# Fitting a nanobody to the sulfur carrier protein ThiS

An exposed stretch of β-strand poses a mixed chemical problem: its backbone needs hydrogen-bond partners, its nonpolar side chains need cover, and the charged groups nearby must find partners or stay in water. A nanobody meets such a surface near the C-terminus of the target here, the sulfur carrier protein ThiS from Shewanella.

Target sequence: MLSISVNGQSHPIDDGQDLASLVKHHCERDSHIALVLNGEVVPRHRWEHIHLKHNDAVELFAAVAGG

Starting nanobody: DVQLVESGGGLVQPGGSLRLSCAASGFSISSNVMGWFRQAPGKEREFIGAIRGDTGRAYYADSEQGRFTISRDNSKNTLYLQMNSLRPEDTAVYYCAKMIVIGGPGTRLFSENYWGQGTLVTVSS

A model of the two together, with the target as the first chain:
């Protein structure tokens, strides 16, 4: 019953959900994705170690490669 | 036709500076999020930072530790990357990209025309 913002839209999350699972939920592919948590870029290797909190603000951007 | 063309790469000594440019055509950078990436030999393409075209707000990967600055000039439809205090580890092909806001209407995770061809930066004595 926790809630976050993803690109300005309200998004419910499970207690203990990490950034890696959030990215997987929103994207079929996770290469070339920029993730910004509360204004700071979070590199891919940290995603599975960071857990979302109520009212976190997430911005997700993708650079689409041909393939 | 979306097209991105990077320029400004070259050979520079450690501690030096370069400014890269990315000329965009076929769309307005002012309505988009633009990004810079790099790819060193044998490595995956790495995110450097992004800028919102409408506000100019920029985001940077921690690995740069404040050495790089992203800016844009909407009147020239051009994105810039100022790189200072360059190190041999910064040797890479640098790419600009038109980024897609995930979850928006018509979101696609692939397109041939969203990357430039790259510009080579070599940092070596």
């Amino acid at each position: 019953m926790l809630s976050i913002s993803v690109n300005g839209q309200s998004h419910p999350i499970d207690d203990g959900q990490d950034l890696a699972s959030l990215v997987k939920h929103h994207c079929e592919r996770d290469s070339h994705i920029a993730l910004v948590l509360n204004g700071e870029v979070v590199p891919r290797h940290r995603w599975e170690h960071i857990h979302l909190k109520h009212n976190d603000a997430v911005e997700l951007f993708a650079a689409v490669a041909g393939g | 036709d979306v097209q991105l063309v990077e320029s400004g790469g070259g050979l520079v000594q450690p501690g030096g500076s370069l400014r890269l440019s990315c000329a965009a055509s076929g769309f307005s950078i002012s309505s988009n999020v633009m990004g810079w990436f790099r790819q060193a030999p044998g490595k995956e393409r790495e995110f450097i930072g992004a800028i919102r075209g409408d506000t100019g707000r920029a985001y940077y990967a921690d690995s740069e530790q404040g050495r790089f600055t992203i800016s844009r000039d909407n009147s020239k439809n051009t994105l810039y990357l100022q790189m200072n205090s360059l190190r041999p580890e910064d040797t890479a092909v640098y790419y600009c990209a038109k980024m897609i806001v995930i979850g928006g209407p018509g979101t696609r995770l692939f397109s041939e025309n969203y990357w430039g061809q790259g510009t080579l930066v070599t940092v070596s004595s």

Every complex described here is a computed model, and every binding outcome is a prediction drawn from such models, not a measurement. Residues are numbered sequentially along each chain, without an antibody numbering scheme.

## 1. R52K

Arg52, in the binder's CDR2, forms a salt bridge with target Glu59 and rests against target Phe61. What happens when lysine supplies the positive charge?

Prediction: The replacement is predicted to be neutral, and the starting design stays. Lys52 keeps the salt bridge and the contact with the ring, so the guanidinium group appears unnecessary.

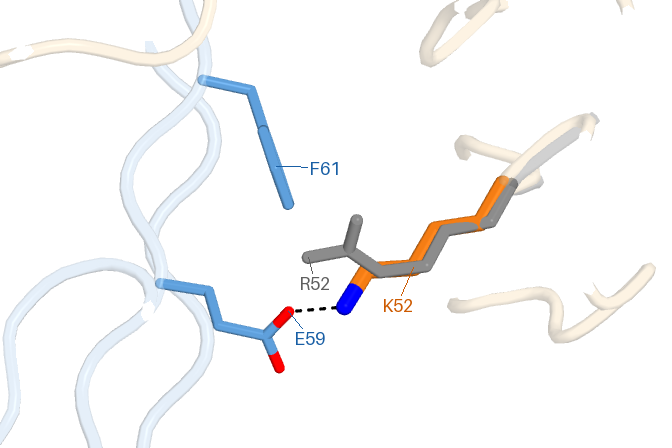
R52K beside target Glu59 and Phe61, with the old side chain in gray, the new one in orange and target residues in blue. Throughout, dashed lines are the polar contacts of just the one model drawn; the description keeps to bonds found in a majority of the models.

## 2. S111R

Ser111, in the binder's CDR3, only brushes target Val64, Ala65 and Gly66. How does a long, positively charged arginine fare here?

Prediction: This mutant is expected to make little difference and is set aside. Arg111 merely grazes target Val64, apparently finding no partner for its charge.

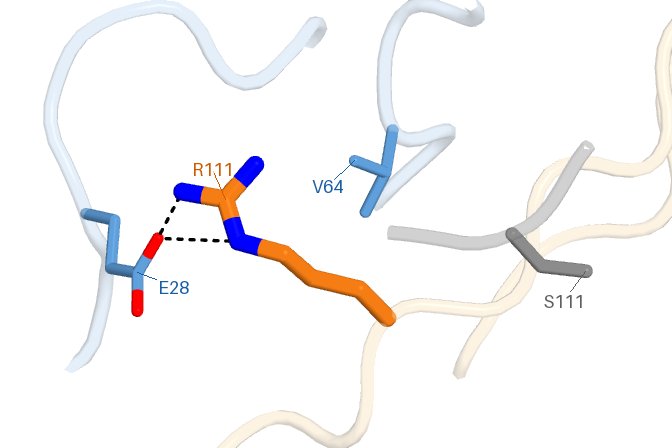
S111R near target Glu28 and Val64, with the old binder laid onto the new pose.

## 3. E112Y

The binder's Glu112, also in CDR3, has no persistent contact with the target. What follows from exchanging its carboxylate for tyrosine's aromatic ring?

Prediction: The replacement is predicted to be beneficial, and this mutant becomes the best design so far. Tyr112 touches target Val64 only lightly. Elsewhere, binder Leu4 meets target Gly66, binder Glu6 contacts target Gly67 and hydrogen-bonds to its backbone, and binder Ile102 leaves target Phe61. The benefit may be indirect, arising from how the target's tail settles against the framework.

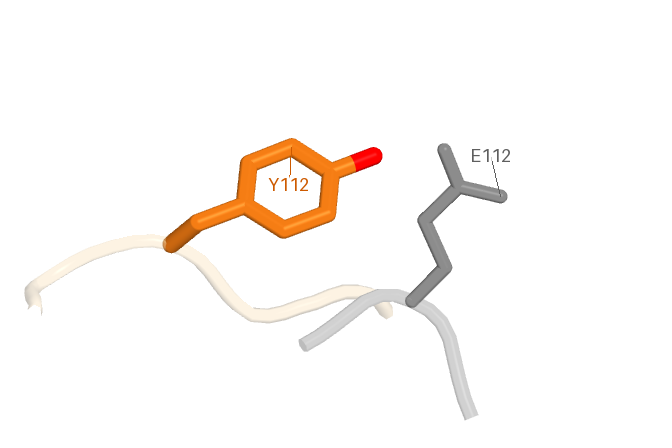
E112Y, with the old binder laid onto the new pose and no target residue near enough to draw.

## 4. T107H

Thr107 of the binder's CDR3 makes glancing contact with target His26. Does a histidine in its place change anything?

Prediction: The change is computed to be neutral, so threonine stays. His107 finds no lasting partner. Binder Asn113 loses contact with target Val64, and binder Gly116 and Gly118 lose backbone hydrogen bonds to the target's tail, at no evident cost.

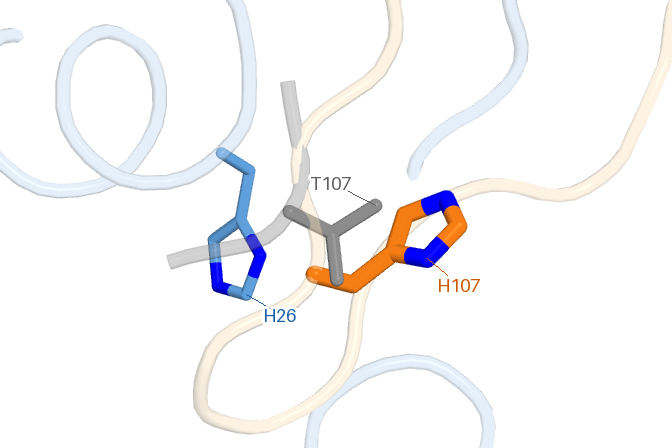
T107H shown with target His26.

## 5. R52P

Proline has neither the charge nor the reach with which binder Arg52 engages target Glu59 and Phe61. What does it do at this CDR2 position?

Prediction: It is expected neither to help nor to hurt, and arginine is retained. Pro52 makes no sustained target contact, while binder Glu44 gains one with target Arg44. Since lysine and proline are both tolerated, the salt bridge from position 52 seems dispensable.

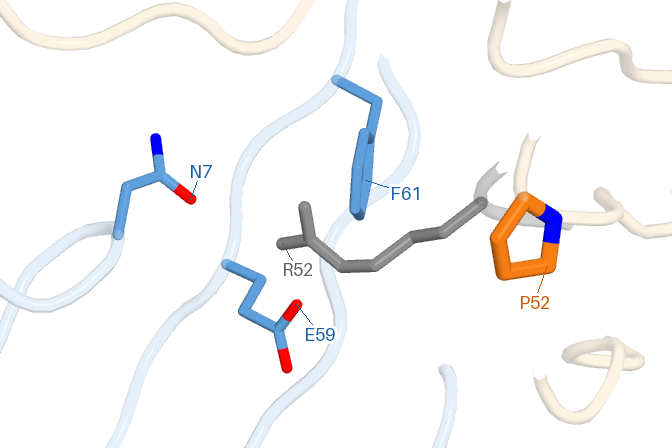
R52P shown with target Asn7, Glu59 and Phe61.

## 6. S111D

In the best design so far, CDR3 residue Ser111 lies just within reach of target Glu28. What is the effect of a negatively charged aspartate?

Prediction: The mutant is predicted to be neutral and is not kept. Asp111 lies against target Arg29 and forms a salt bridge with it. An exposed ion pair may return little more than it costs to strip water from the charges.

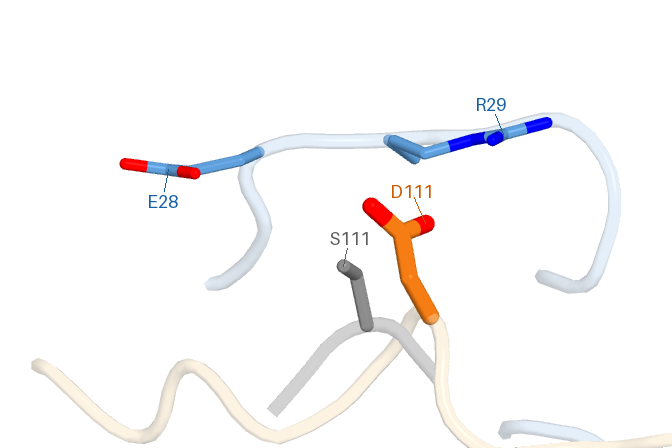
S111D shown with target Glu28 and Arg29.

## 7. N113Y

Asn113, in the binder's CDR3, contacts target His32 and Val64 and hydrogen-bonds to that histidine and to the backbone of target Ala63. How does tyrosine compare?

Prediction: The two are computed to be about equal, and asparagine remains. Tyr113 still sits against target His32 and Val64 but lacks the hydrogen bonds. Its broader surface may compensate, or those bonds may be worth little.

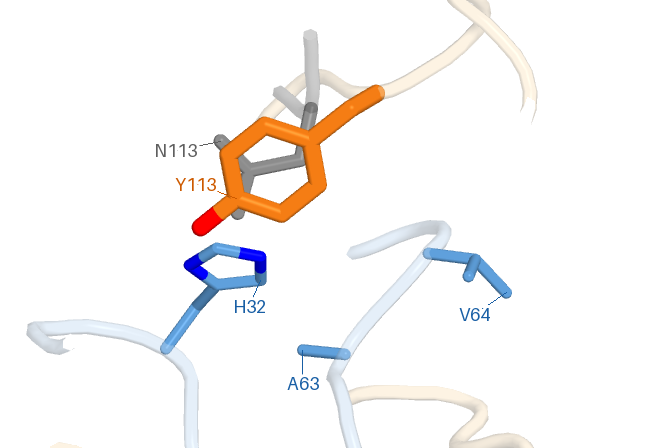
N113Y shown with target His32, Ala63 and Val64.

## 8. V33M

Val33, in the binder's CDR1, leans on target Phe61. What if a longer, more flexible methionine meets that ring?

Prediction: The replacement is predicted to be neutral, leaving valine in place. Met33 keeps the ring contact, while binder Arg52 loses its own and binder Asn113 loses its hydrogen bond to target Ala63. Extra nonpolar length seems to be accommodated without reward.

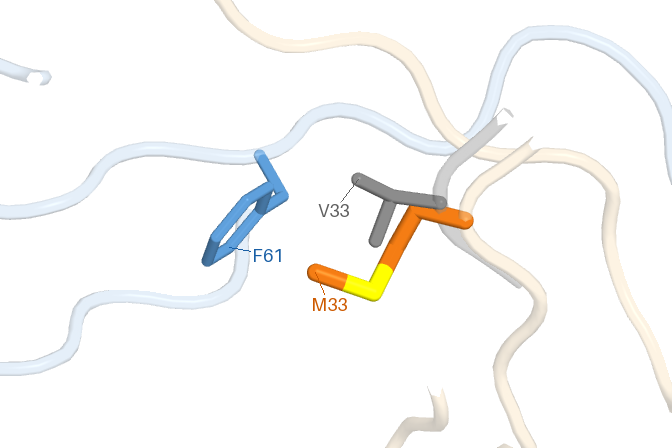
V33M shown with target Phe61.

## 9. Y114M

The binder's Tyr114, at the end of CDR3, shares a backbone hydrogen bond with target Gly66. Does it matter if its side chain becomes methionine?

Prediction: No real change is expected, and tyrosine stays. Met114 preserves the bond, which needs no particular side chain, and adds contact with target Val64. That gain may be offset by the hydrogen bonds that binder Asn113 and Gly116 lose to target Ala63 and Gly66, respectively.

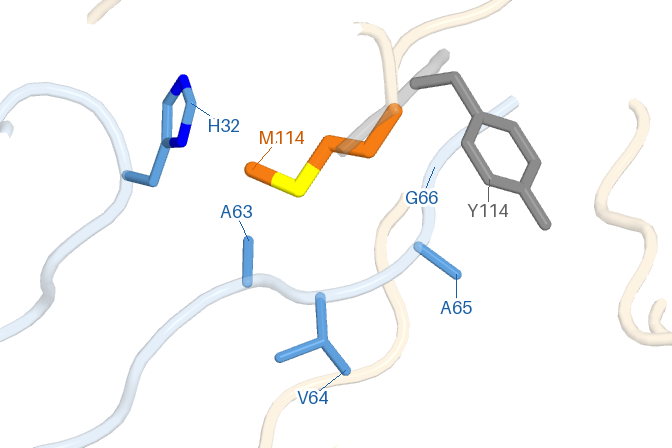
Y114M shown with target His32 and Ala63 through Gly66.

## 10. L109A

Leu109, in the binder's CDR3, rests on target Ala62. What comes of trimming it to alanine's methyl group?

Prediction: The trimmed mutant is computed to be neutral and is not adopted. Ala109 only skims target His26 and Glu28. Binder Asn113 loses its hold on target Ala63 and Val64, and binder Gly118 its backbone bond to target Gly67. The contacts do not explain why these losses are tolerated.

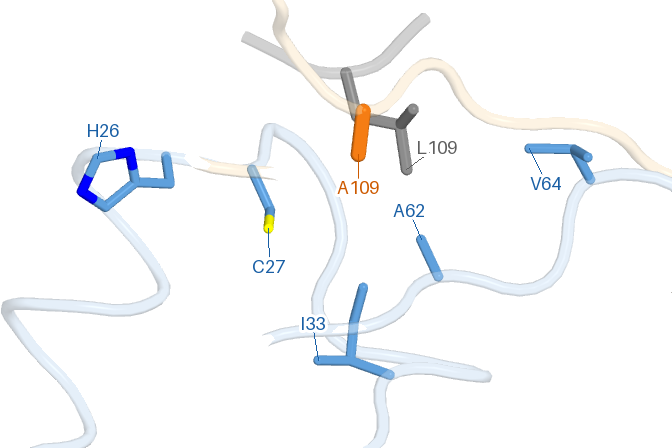
L109A shown with target His26, Cys27, Ile33, Ala62 and Val64.

## 11. V33I

Isoleucine keeps the β-branched shape that binder Val33 presents to target Phe61 and adds a carbon. How does this CDR1 position respond?

Prediction: The replacement is predicted to be neutral, so valine is kept. Ile33 covers the same ring, while binder Gly116 and Gly118 lose their backbone bonds to the target's tail. As with methionine, valine seems already to supply enough nonpolar surface.

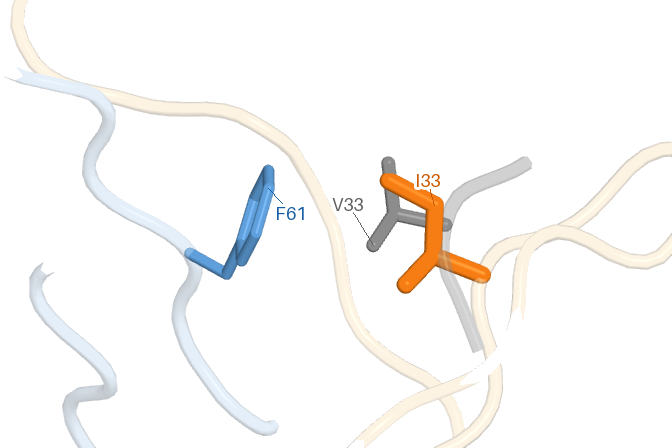
V33I shown with target Phe61.

## 12. G106H

Gly106, in the binder's CDR3, has no regular partner on the target. What happens when it acquires a histidine side chain?

Prediction: The mutant is expected to perform about the same, and glycine stays. His106 also makes no lasting contact, which suggests that the added ring remains in solvent.

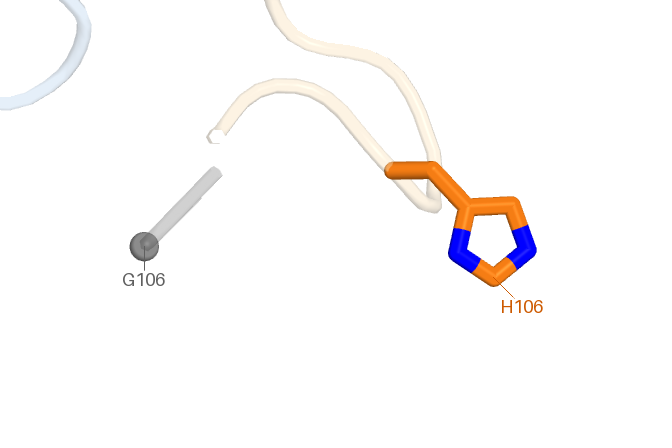
G106H, with the old binder laid onto the new pose and no target residue near enough to draw.

## 13. Y112W

The binder's Tyr112 lightly touches target Val64 from CDR3. How does tryptophan, a larger aromatic residue, do in its place?

Prediction: It is predicted to be strongly deleterious, and tyrosine is retained. The mutant cannot be placed reliably on the target, so no new contacts can be described. The indole may be too bulky, or tyrosine's hydroxyl may matter, but aromatic character alone seems insufficient.

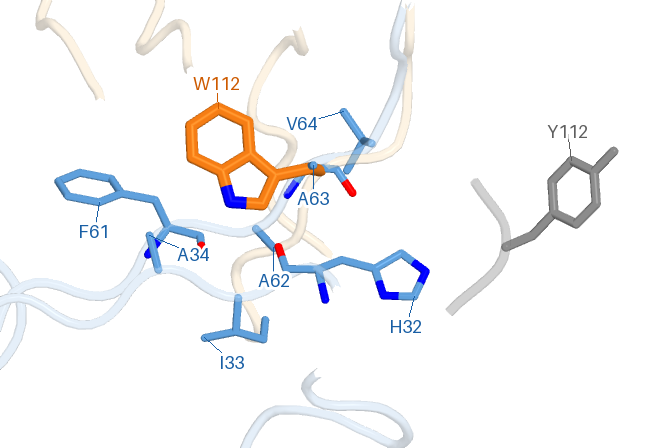
Y112W laid onto the earlier design's pose, with target His32 through Ala34 and Phe61 through Val64.

## 14. I100L

Ile100, in the binder's CDR3, pairs its backbone with target Ala62 and lies against target Val64. Leucine has the same atoms but branches one carbon farther out. Does the difference register?

Prediction: The replacement is expected to help, and it joins E112Y in the best design so far. Leu100 keeps the same partners, and binder Arg45 gains contact with target His32. Moving the branch may let the paired backbones and their neighbors fit more comfortably, although the local contacts reveal no difference.

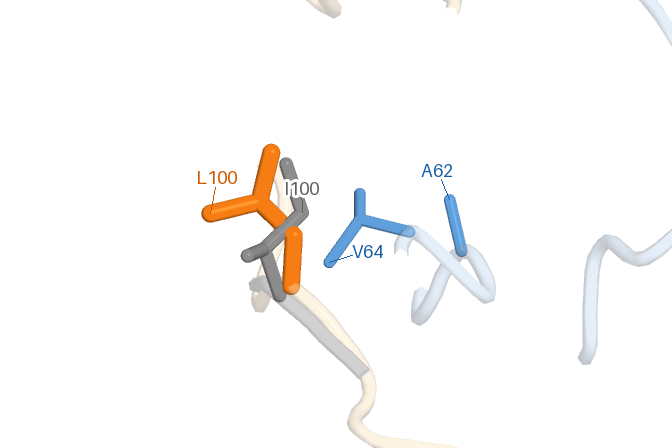
I100L shown with target Ala62 and Val64.

## 15. M99L

Next door in CDR3, binder Met99 stretches across target Phe61, Ala62 and Ala63. What does leucine do here?

Prediction: It is computed to be unfavorable, so methionine stays. Leu99 reaches target Phe61 and Ala63 but misses Ala62. Binder Phe37 and Arg45 lose target His32, and binder Arg52 loses target Phe61, while binder residues 59 to 61 gain contacts around target Gly39 and Val41. The branched side chain may shift the nanobody away from the fit that slender methionine allows.

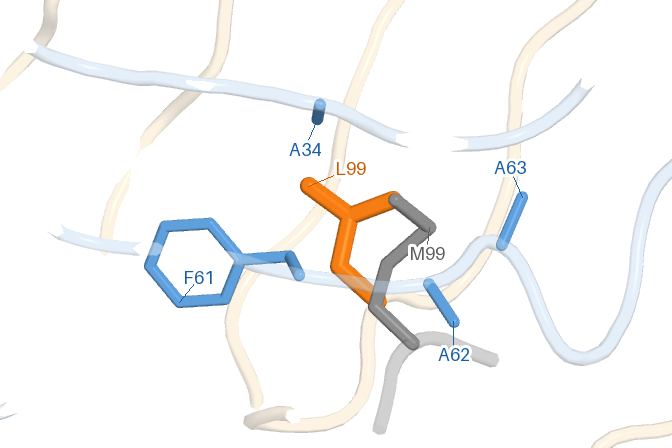
M99L shown with target Ala34, Phe61, Ala62 and Ala63.

## 16. V33H

Binder Val33 offers target Phe61 a small aliphatic surface from CDR1. What if it offers histidine's polar aromatic ring?

Prediction: This mutant is expected to hurt binding and is dropped. His33 still meets target Phe61, but binder Tyr59 no longer lies against target Glu59 and Phe61, and binder Arg45 loses target His32. Because methionine and isoleucine are tolerated, polarity or ring shape is a likelier cause than size alone.

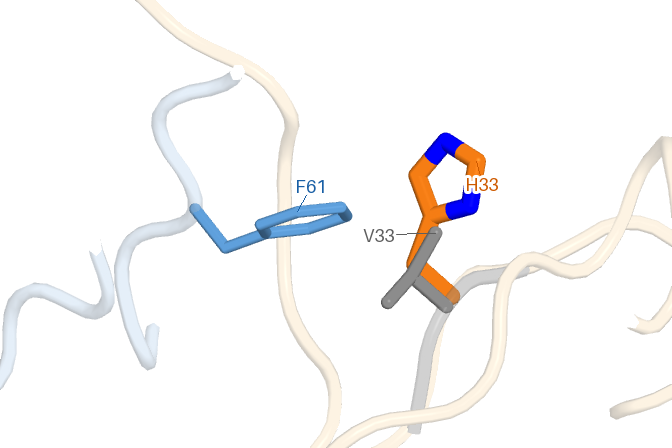
V33H shown with target Phe61.

## 17. G104E

Gly104, in the binder's CDR3, makes faint contact with target Gln9 and His26. What results from putting glutamate at this flexible point?

Prediction: The replacement is computed to be favorable and is carried forward with I100L/E112Y. Glu104 itself still only grazes the same residues. Farther along the loop, binder Pro105 now rests on target His26, and binder Gly106 and Thr107 form backbone hydrogen bonds with target His25 and His26, respectively. Replacing glycine plausibly favors a loop shape that fits the end of this target helix.

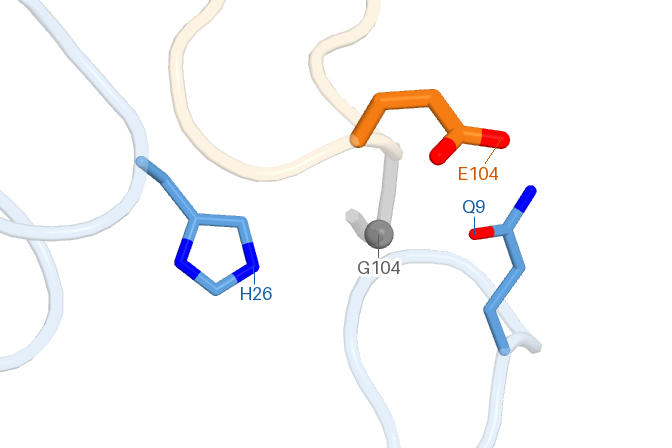
G104E shown with target Gln9 and His26.

## 18. V101T

Val101, in the binder's CDR3, nestles against target Asn7 and Phe61. Threonine has nearly the same shape, with a hydroxyl in place of a methyl. How does it fare?

Prediction: The replacement is predicted to be highly deleterious, and valine stays. No dependable bound arrangement emerges for the mutant. A reasonable inference is that this spot needs a nonpolar group, since burying a hydroxyl without a partner is costly.

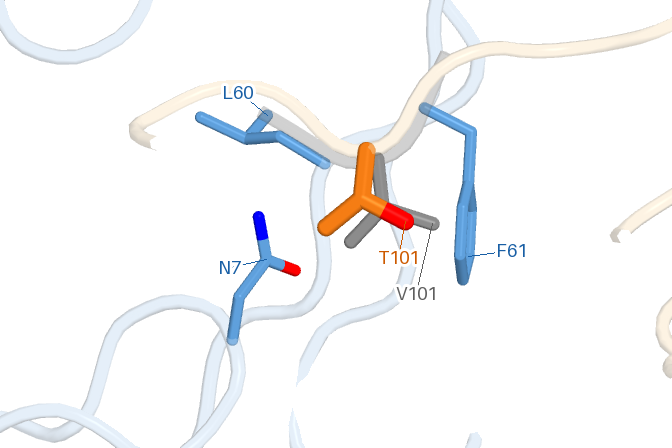
V101T shown with target Asn7, Leu60 and Phe61.

## 19. Y112E

In the best design so far, binder Tyr112 sits against target Val64. With I100L/G104E now present in CDR3, what happens if position 112 returns to glutamate?

Prediction: The reversal is expected to hurt greatly, so tyrosine is kept. Glu112 makes only marginal contact with target Val64, and a carboxylate is probably a poor neighbor for that nonpolar side chain. Together with the tryptophan mutant, this suggests a preference for an uncharged ring of tyrosine's size.

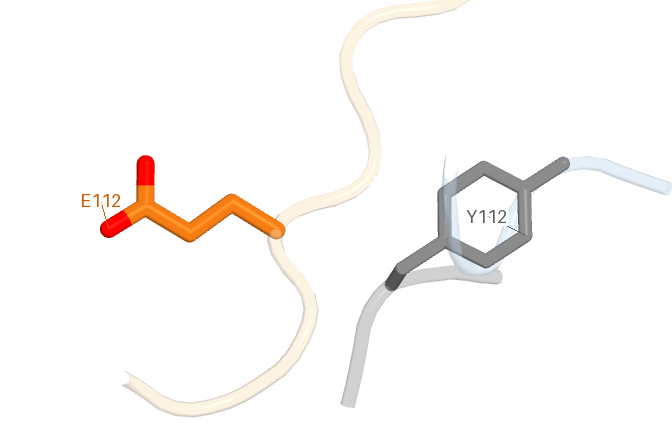
Y112E, with the old binder laid onto the new pose and no target residue near enough to draw.

## What ThiS wants from a binder

The best design overall is I100L/G104E/E112Y. It is predicted to be far better than the starting nanobody, although its modeled interface carries only moderate confidence.

Its sequence: DVQLVESGGGLVQPGGSLRLSCAASGFSISSNVMGWFRQAPGKEREFIGAIRGDTGRAYYADSEQGRFTISRDNSKNTLYLQMNSLRPEDTAVYYCAKMLVIGEPGTRLFSYNYWGQGTLVTVSS

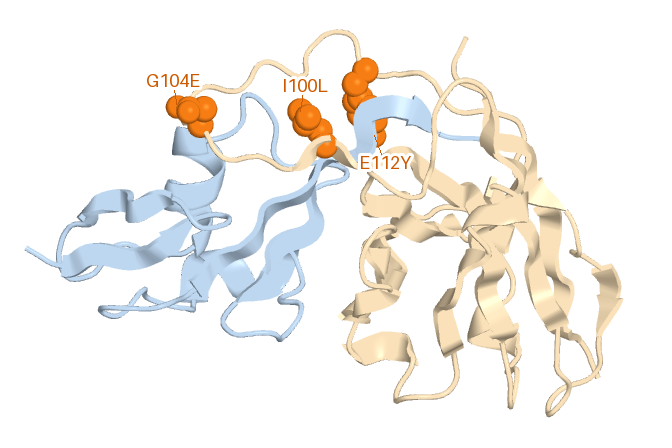
The whole complex, with the target in pale blue, the binder in pale orange and the side chains of I100L/G104E/E112Y as orange spheres.

The predictions favor a nonpolar stretch of CDR3 running along the target strand from Leu60 to Val64, with binder Leu100 and Ile102 making backbone hydrogen bonds to it. Shape matters here: flexible methionine is preferred to leucine at binder position 99, leucine to isoleucine at 100, and valine, by a wide margin, to threonine at 101. Binder position 33 helps cover target Phe61 and accepts valine, isoleucine or methionine.

Around this core, the models favor tyrosine at binder position 112, beside target Val64, with the target's tail lying along the framework. They also favor glutamate over glycine at binder position 104, apparently because the following loop then engages target His25 and His26.

The predictions argue against polar replacements next to target Phe61, leucine's branching at binder position 99, and glutamate or tryptophan at binder position 112. They give little reason to pursue salt bridges, since removing one at binder position 52 and adding one at 111 are both computed to be neutral.